Shaping a minibinder against an EthD family reductase

The surface that this binder covers, on an EthD family reductase from unclassified Halobacteriales, is built from helices and neighbouring strands. Alanine, valine, leucine, methionine and proline give it a nonpolar stretch, and glutamates and an aspartate supply negative charge. The binder is an 88-residue helical minibinder that meets the target mainly through its second helix.

Target sequence: MIKAVFHLDRKEGTDQSEFERYWQEDHAPIASEGVPGLLKYTISFPADVESAPFDGMAQLYFEDEAAAEEGLASEAMEEAVADVPNFADPDSVVDVVVEEHVQVDRT

Starting binder sequence: DEEEEEAIREVEEEVRREYREKMRELRRKQREALREARENGDGEDTAERIEEIIERFRLKFFFQQRLFRFRFRYRIKLIRRAFAEANN

Backbone model:
Amino acid sequence: MIKAVFHLDRKEGTDQSEFERYWQEDHAPIASEGVPGLLKYTISFPADVESAPFDGMAQLYFEDEAAAEEGLASEAMEEAVADVPNFADPDSVVDVVVEEHVQVDRT
Amino acid sequence: DEEEEEAIREVEEEVRREYREKMRELRRKQREALREARENGDGEDTAERIEEIIERFRLKFFFQQRLFRFRFRYRIKLIRRAFAEANN
Repeated sequence: MIKAVFHLDRKEGTDQSEFERYWQEDHAPIASEGVPGLLKYTISFPADVESAPFDGMAQLYFEDEAAAEEGLASEAMEEAVADVPNFADPDSVVDVVVEEHVQVDRT
Repeated sequence: DEEEEEAIREVEEEVRREYREKMRELRRKQREALREARENGDGEDTAERIEEIIERFRLKFFFQQRLFRFRFRYRIKLIRRAFAEANN
């Protein structure tokens, strides 16, 4: 499985709770409703934000490299990227596409 | 291998062409958005809207540059894998 992984920091002057609220309620639907081939979308927040290297992380799951290429090139993905400044520091964004190799799954 | 390198050059040209087409499309959309903001705006609100449009498209351009690198690398990887399999 292929994942697009993002981590980023909240916008200066914003508290963590508003950053988390906007991402989940206002930002996430852009991708969750519109990105083709998106199988799973998770948002993770550090247990201790003040000691963490980032304020939040997203993982977008695709079946394979071709699906990831199509989904990431979509207009919905472009609009999601353009929405980032409304809740996050765009200069803090780190993004990478990875191959997932599951070692165990007991869910 | 000369066949492999030629195939890579062809994919490089294809990916660059697709990128240029996408960048032209985004520039056209940006010009259209700016034109509409000027025609429908009233003073101070117009200037703020123009700045927002510029920032939104700046992020889209920046993302397309990163996506181009990802597509470039993955398509070359697929070619090298196919040639490695054909030579077995």

All structures and effects on binding described here are computed with a model, and none is measured. Each variant is made from the working design, the best one so far, and compared with it.

At the start, binder L59, F63, L67 and F70 form a nonpolar stripe along helix 2, lying against target residues such as P85, V81, L72 and V97. Basic side chains flank it: binder R56 and K60 pair with target E79, R66 with target D95, and R71 and R75 with target E69. Binder Y74 rests on target E65, and K22 reaches from helix 1 to target E78.

The first variant carries E3D, and computed binding goes up. This position lies near the beginning of helix 1, and neither glutamate nor the shorter aspartate keeps a lasting contact with the target. Elsewhere, binder Y74 gains packing against target I2, while binder E25 comes close to the like charge of target E78. The contacts do not explain how so remote a mutation helps. E3D is carried forward in the working design.

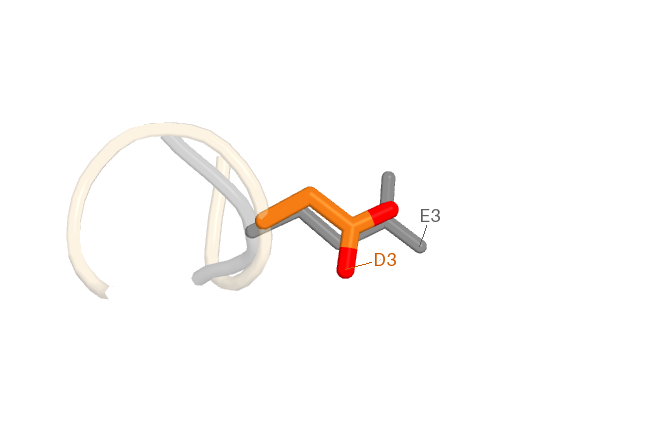
E3D, with the old binder laid onto the new pose, the old side chain in gray and the new in orange; target residues, blue in close-ups, are too distant to be drawn here. Throughout, dashed lines are the polar contacts of just the one model drawn; the text counts only contacts that most of the models share.

With L67F, predicted binding is greatly reduced. The leucine sits in the nonpolar stripe of helix 2, against target L72 and A73, and with phenylalanine there the model cannot place the binder with confidence. Both side chains are hydrophobic, so the likely difficulty is shape: a broad, rigid ring may not fit where a leucine lies close against a helix.

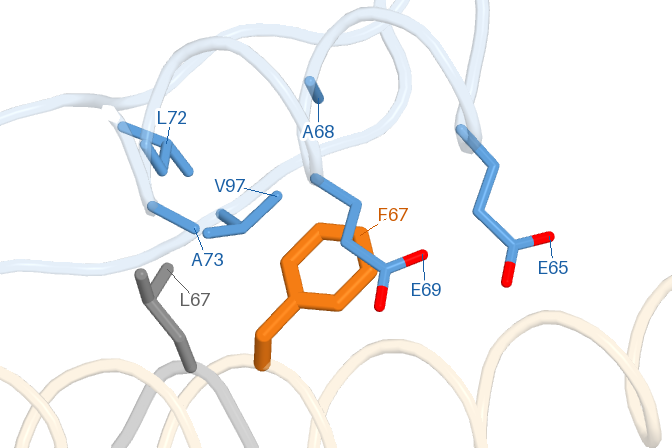
L67F among target E65, A68, E69, L72, A73 and V97.

R71E is predicted to be damaging. The arginine, one turn further along helix 2, lies against target E69 and forms a salt bridge with it. The variant has no reliable pose, but a reasonable inference is that reversing the charge replaces attraction with repulsion on an acidic part of the target. The working design keeps R71.

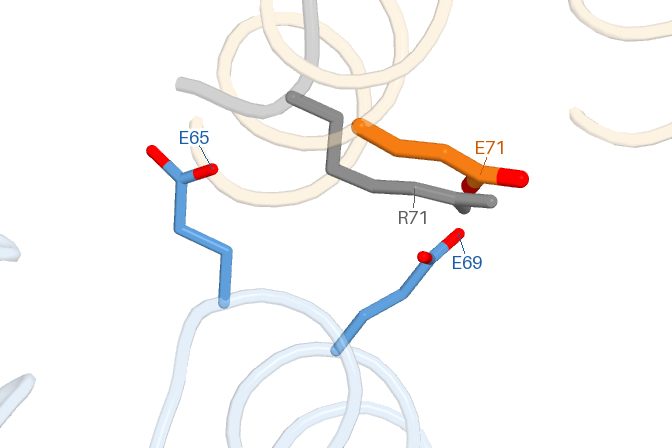
R71E beside target E65 and E69.

The E55H variant is far less likely to bind, by the model. Binder E55, on helix 2, only grazes target P90, and the histidine version yields no trustworthy arrangement of the complex. Such a marginal contact does not account for so large a change, and the mutation is left behind.

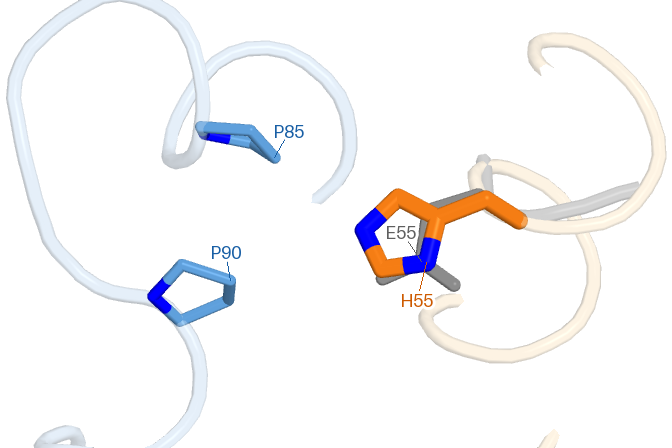
E55H near target P85 and P90, with the variant laid onto the earlier design's pose.

R56Y/Y74K makes a much poorer predicted binder. In the working design, R56 forms a salt bridge with target E79 and leans on A82. Further along helix 2, binder Y74 covers target I2, E65 and E99 and hydrogen bonds to E99. The variant's placement is uncertain. Lysine might seem suited to those glutamates, but it lacks the flat packing surface of a ring, and tyrosine at 56 gives up a positive charge. Either mutation, or both, could be responsible.

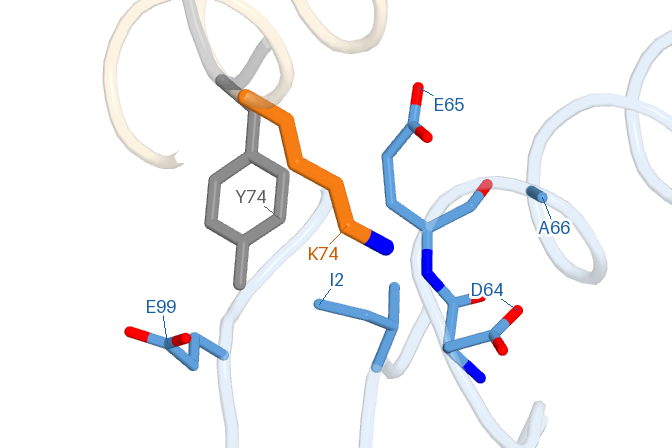
Y74K with target I2, D64, E65, A66 and E99, the variant laid onto the earlier design's pose.

For F63Y, computed binding goes down sharply. Binder F63 sits at the middle of the interface, in a hydrophobic cluster of target F6, L72, M77 and V81. Tyrosine adds only a hydroxyl, yet the model no longer settles on a pose. Burying a polar group is costly unless it finds a hydrogen-bond partner, and in this working design it may be unable to reach one.

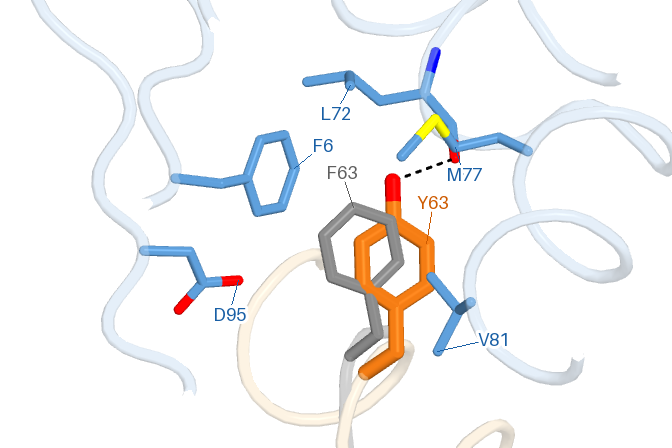
F63Y surrounded by target F6, L72, M77, V81 and D95.

Predicted binding is reduced with K29E/R75I. Both original residues form salt bridges: K29, on helix 1, with target E78, and R75, on helix 2, with target E65 and E69. No dependable pose shows what their replacements do. Reversing one positive charge and removing another probably worsens the match to this acidic surface, although their shares of the loss cannot be separated.

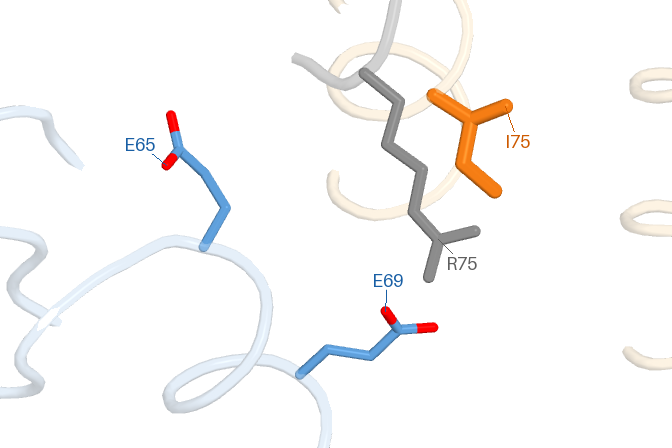
R75I next to target E65 and E69.

L26Y gives a poorer predicted binder. The leucine on helix 1 hardly reaches target E78, whereas the tyrosine packs against it and makes a hydrogen bond. Other contacts appear too, including a salt bridge from binder K77 to target E65. However, binder K29 loses its salt bridge to target E78, and binder K22 loses its hydrogen bond to the backbone of target A73. The ring may be displacing better partners, so a new contact has to be weighed against what its neighbours give up.

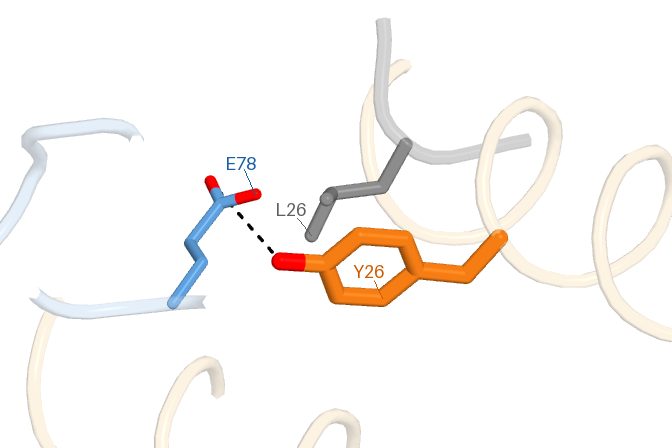
L26Y alongside target E78.

F63A is predicted to be severely damaging. Alanine leaves only a methyl group where the ring met target F6, L72, M77 and V81, and the binder can no longer be positioned reliably. The simplest reading is that this hydrophobic patch needs a large side chain to cover it. The working design retains F63.

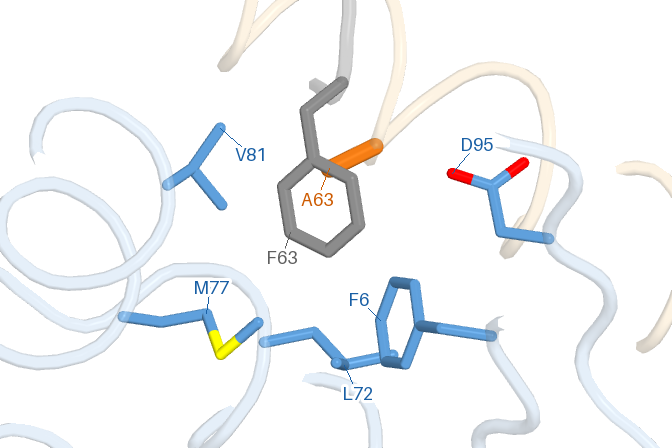
F63A facing target F6, L72, M77, V81 and D95.

With L59F/R66K, computed binding goes down a long way. Binder L59 lies against target P85 and P90, while binder R66 packs and pairs with target D95, on a strand. Both mutations preserve chemical class, yet no convincing pose emerges. Phenylalanine may be too bulky beside the prolines, or lysine may lack the reach and broad charged head of arginine. This variant cannot distinguish the two explanations.

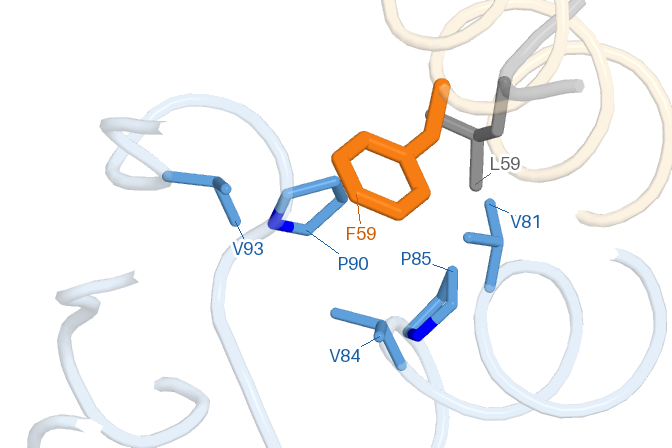
L59F with target V81, V84, P85, P90 and V93.

The R56I/K60A variant is less likely to bind, by the model. Binder R56 and K60, a turn apart on helix 2, both form salt bridges with target E79, and the lysine also lies along target E78. Isoleucine at 56 keeps the packing against target A82, but alanine at 60 merely brushes target V81. Target E79 thus loses these basic partners, and binder E25 also moves near the like charge of target E75. Poorer charge pairing is a plausible cause.

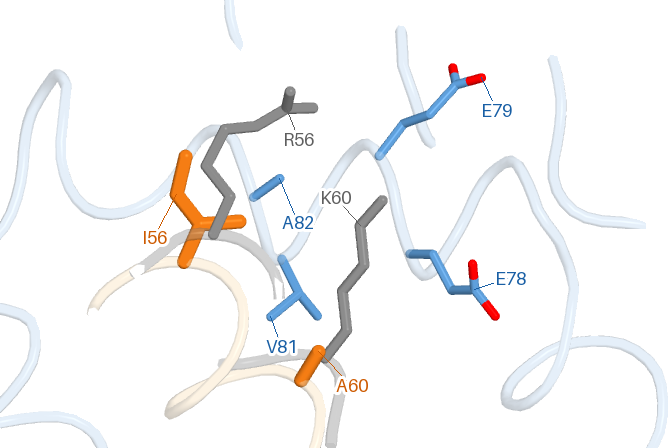
K60A and R56I opposite target E78, E79, V81 and A82.

With R56V/Q64M, predicted binding is greatly improved. Valine at 56 gives up the salt bridge to target E79 but still packs against A82, and binder K60 remains paired with E79. At 64, also on helix 2, a glutamine that hydrogen bonds to the backbone of target L72 becomes a methionine lying across target A73 and E78. Its flexible nonpolar chain may suit the alanine methyl and the carbon stem of the glutamate.

The surroundings adjust as well. Binder L26 now packs against target E78 and binder R71 hydrogen bonds to the backbone of target E69, while some contacts disappear, including that of binder F63 with target L72. Neither mutation is tested alone, so the credit belongs to the pair. Both join E3D in the working design.

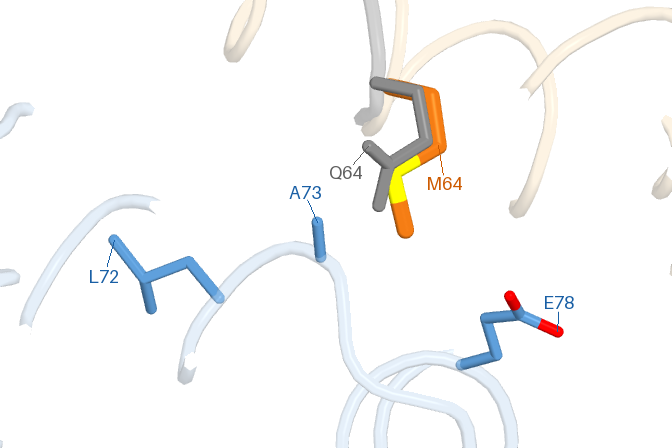
Q64M beside target L72, A73 and E78.

E52H/K60T is predicted to be damaging. Binder E52, on helix 2, has no stable target contact, and histidine there only skims target P85 and N86. Threonine at 60 loses the lysine's packing on target E78 and its salt bridge to E79, making just a light touch on V81. Both variants that replace K60 fare worse, which suggests that the lysine is useful, though each carries a second mutation.

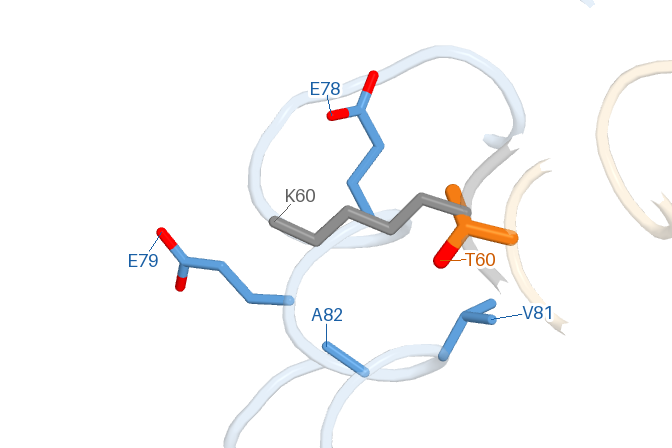
K60T near target E78, E79, V81 and A82.

D1N/Y74H yields a far poorer predicted binder. Position 1, at the binder's tip, holds no steady contact before or after. Histidine at 74 still rests on target E65, but loses the tyrosine's packing against target I2 and E99 and its hydrogen bond to E99. Binder K22 and L26 also lose contacts, with target A73 and E78 respectively. The contacts point toward position 74, but this pair alone cannot establish that.

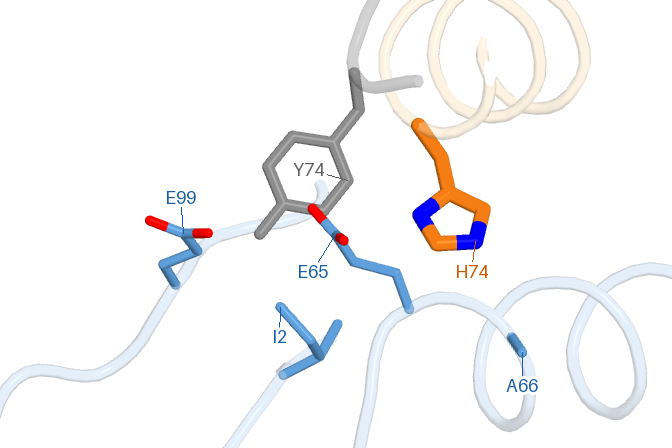
Y74H with target I2, E65, A66 and E99.

When Y74H is made alone, computed binding again goes down steeply, so this mutation suffices for a large loss without D1N. The histidine packs against target E65 and even hydrogen bonds to it, but does not engage target I2 or E99. Binder K60 also loses its salt bridge to target E79. Tyrosine's greater length probably lets it span from the target's helix to its strands, which the smaller ring cannot do. The working design keeps Y74.

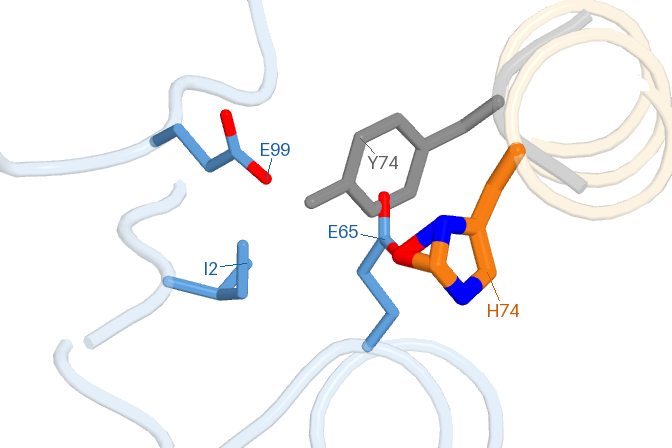
Y74H among target I2, E65 and E99.

F63Y/N88Q leaves predicted binding essentially unchanged. Position 88, the binder's C-terminus, makes no lasting target contact with either side chain. Tyrosine at 63 preserves the packing against target F6, M77 and V81, adds packing against L72, and hydrogen bonds to the L72 backbone. That bond may offset the cost of burying the hydroxyl. F63Y is strongly damaging in the earlier working design, so its predicted effect depends on context. One possibility is that replacing binder Q64 frees the L72 backbone for a new partner, though no variant isolates this. Neither mutation is carried forward.

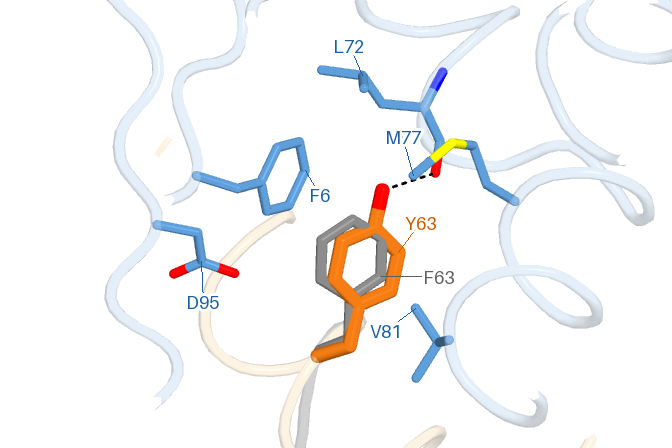
F63Y set against target F6, L72, M77, V81 and D95.

The best design overall carries E3D/R56V/Q64M. It is a far better predicted binder than the starting design, and the model is confident in its interface.

Final binder sequence: DEDEEEAIREVEEEVRREYREKMRELRRKQREALREARENGDGEDTAERIEEIIEVFRLKFFFMQRLFRFRFRYRIKLIRRAFAEANN

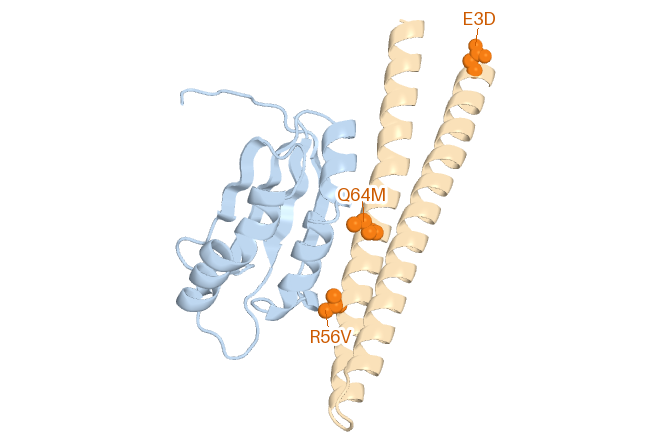
The whole final complex, with the target in pale blue, the binder in pale orange and the side chains that differ from the start as orange spheres.

Against this target, the predictions favor a helix with a closely fitted nonpolar face. Binder position 63 needs a large ring over target F6, M77 and V81, with phenylalanine the safer choice and tyrosine tolerated in only one of the settings tried. Leucine is preferred to phenylalanine at 67, and tyrosine at 74 links target E65 to I2 and E99. Valine at 56 and methionine at 64 are favored together, while L59 and F70 complete the packing.

Around that face, the predictions favor long basic side chains: binder K22 and K29 for target E78, K60 for target E79, R66 for target D95, R71 and R75 for target E69 and its surroundings, and R81 for target E99. Of these, only R71 is tested alone. The changes to avoid are putting acids opposite these glutamates, leaving target E79 without a basic partner, shrinking binder 63 or 74, and introducing rings at binder 26, 55 or 67.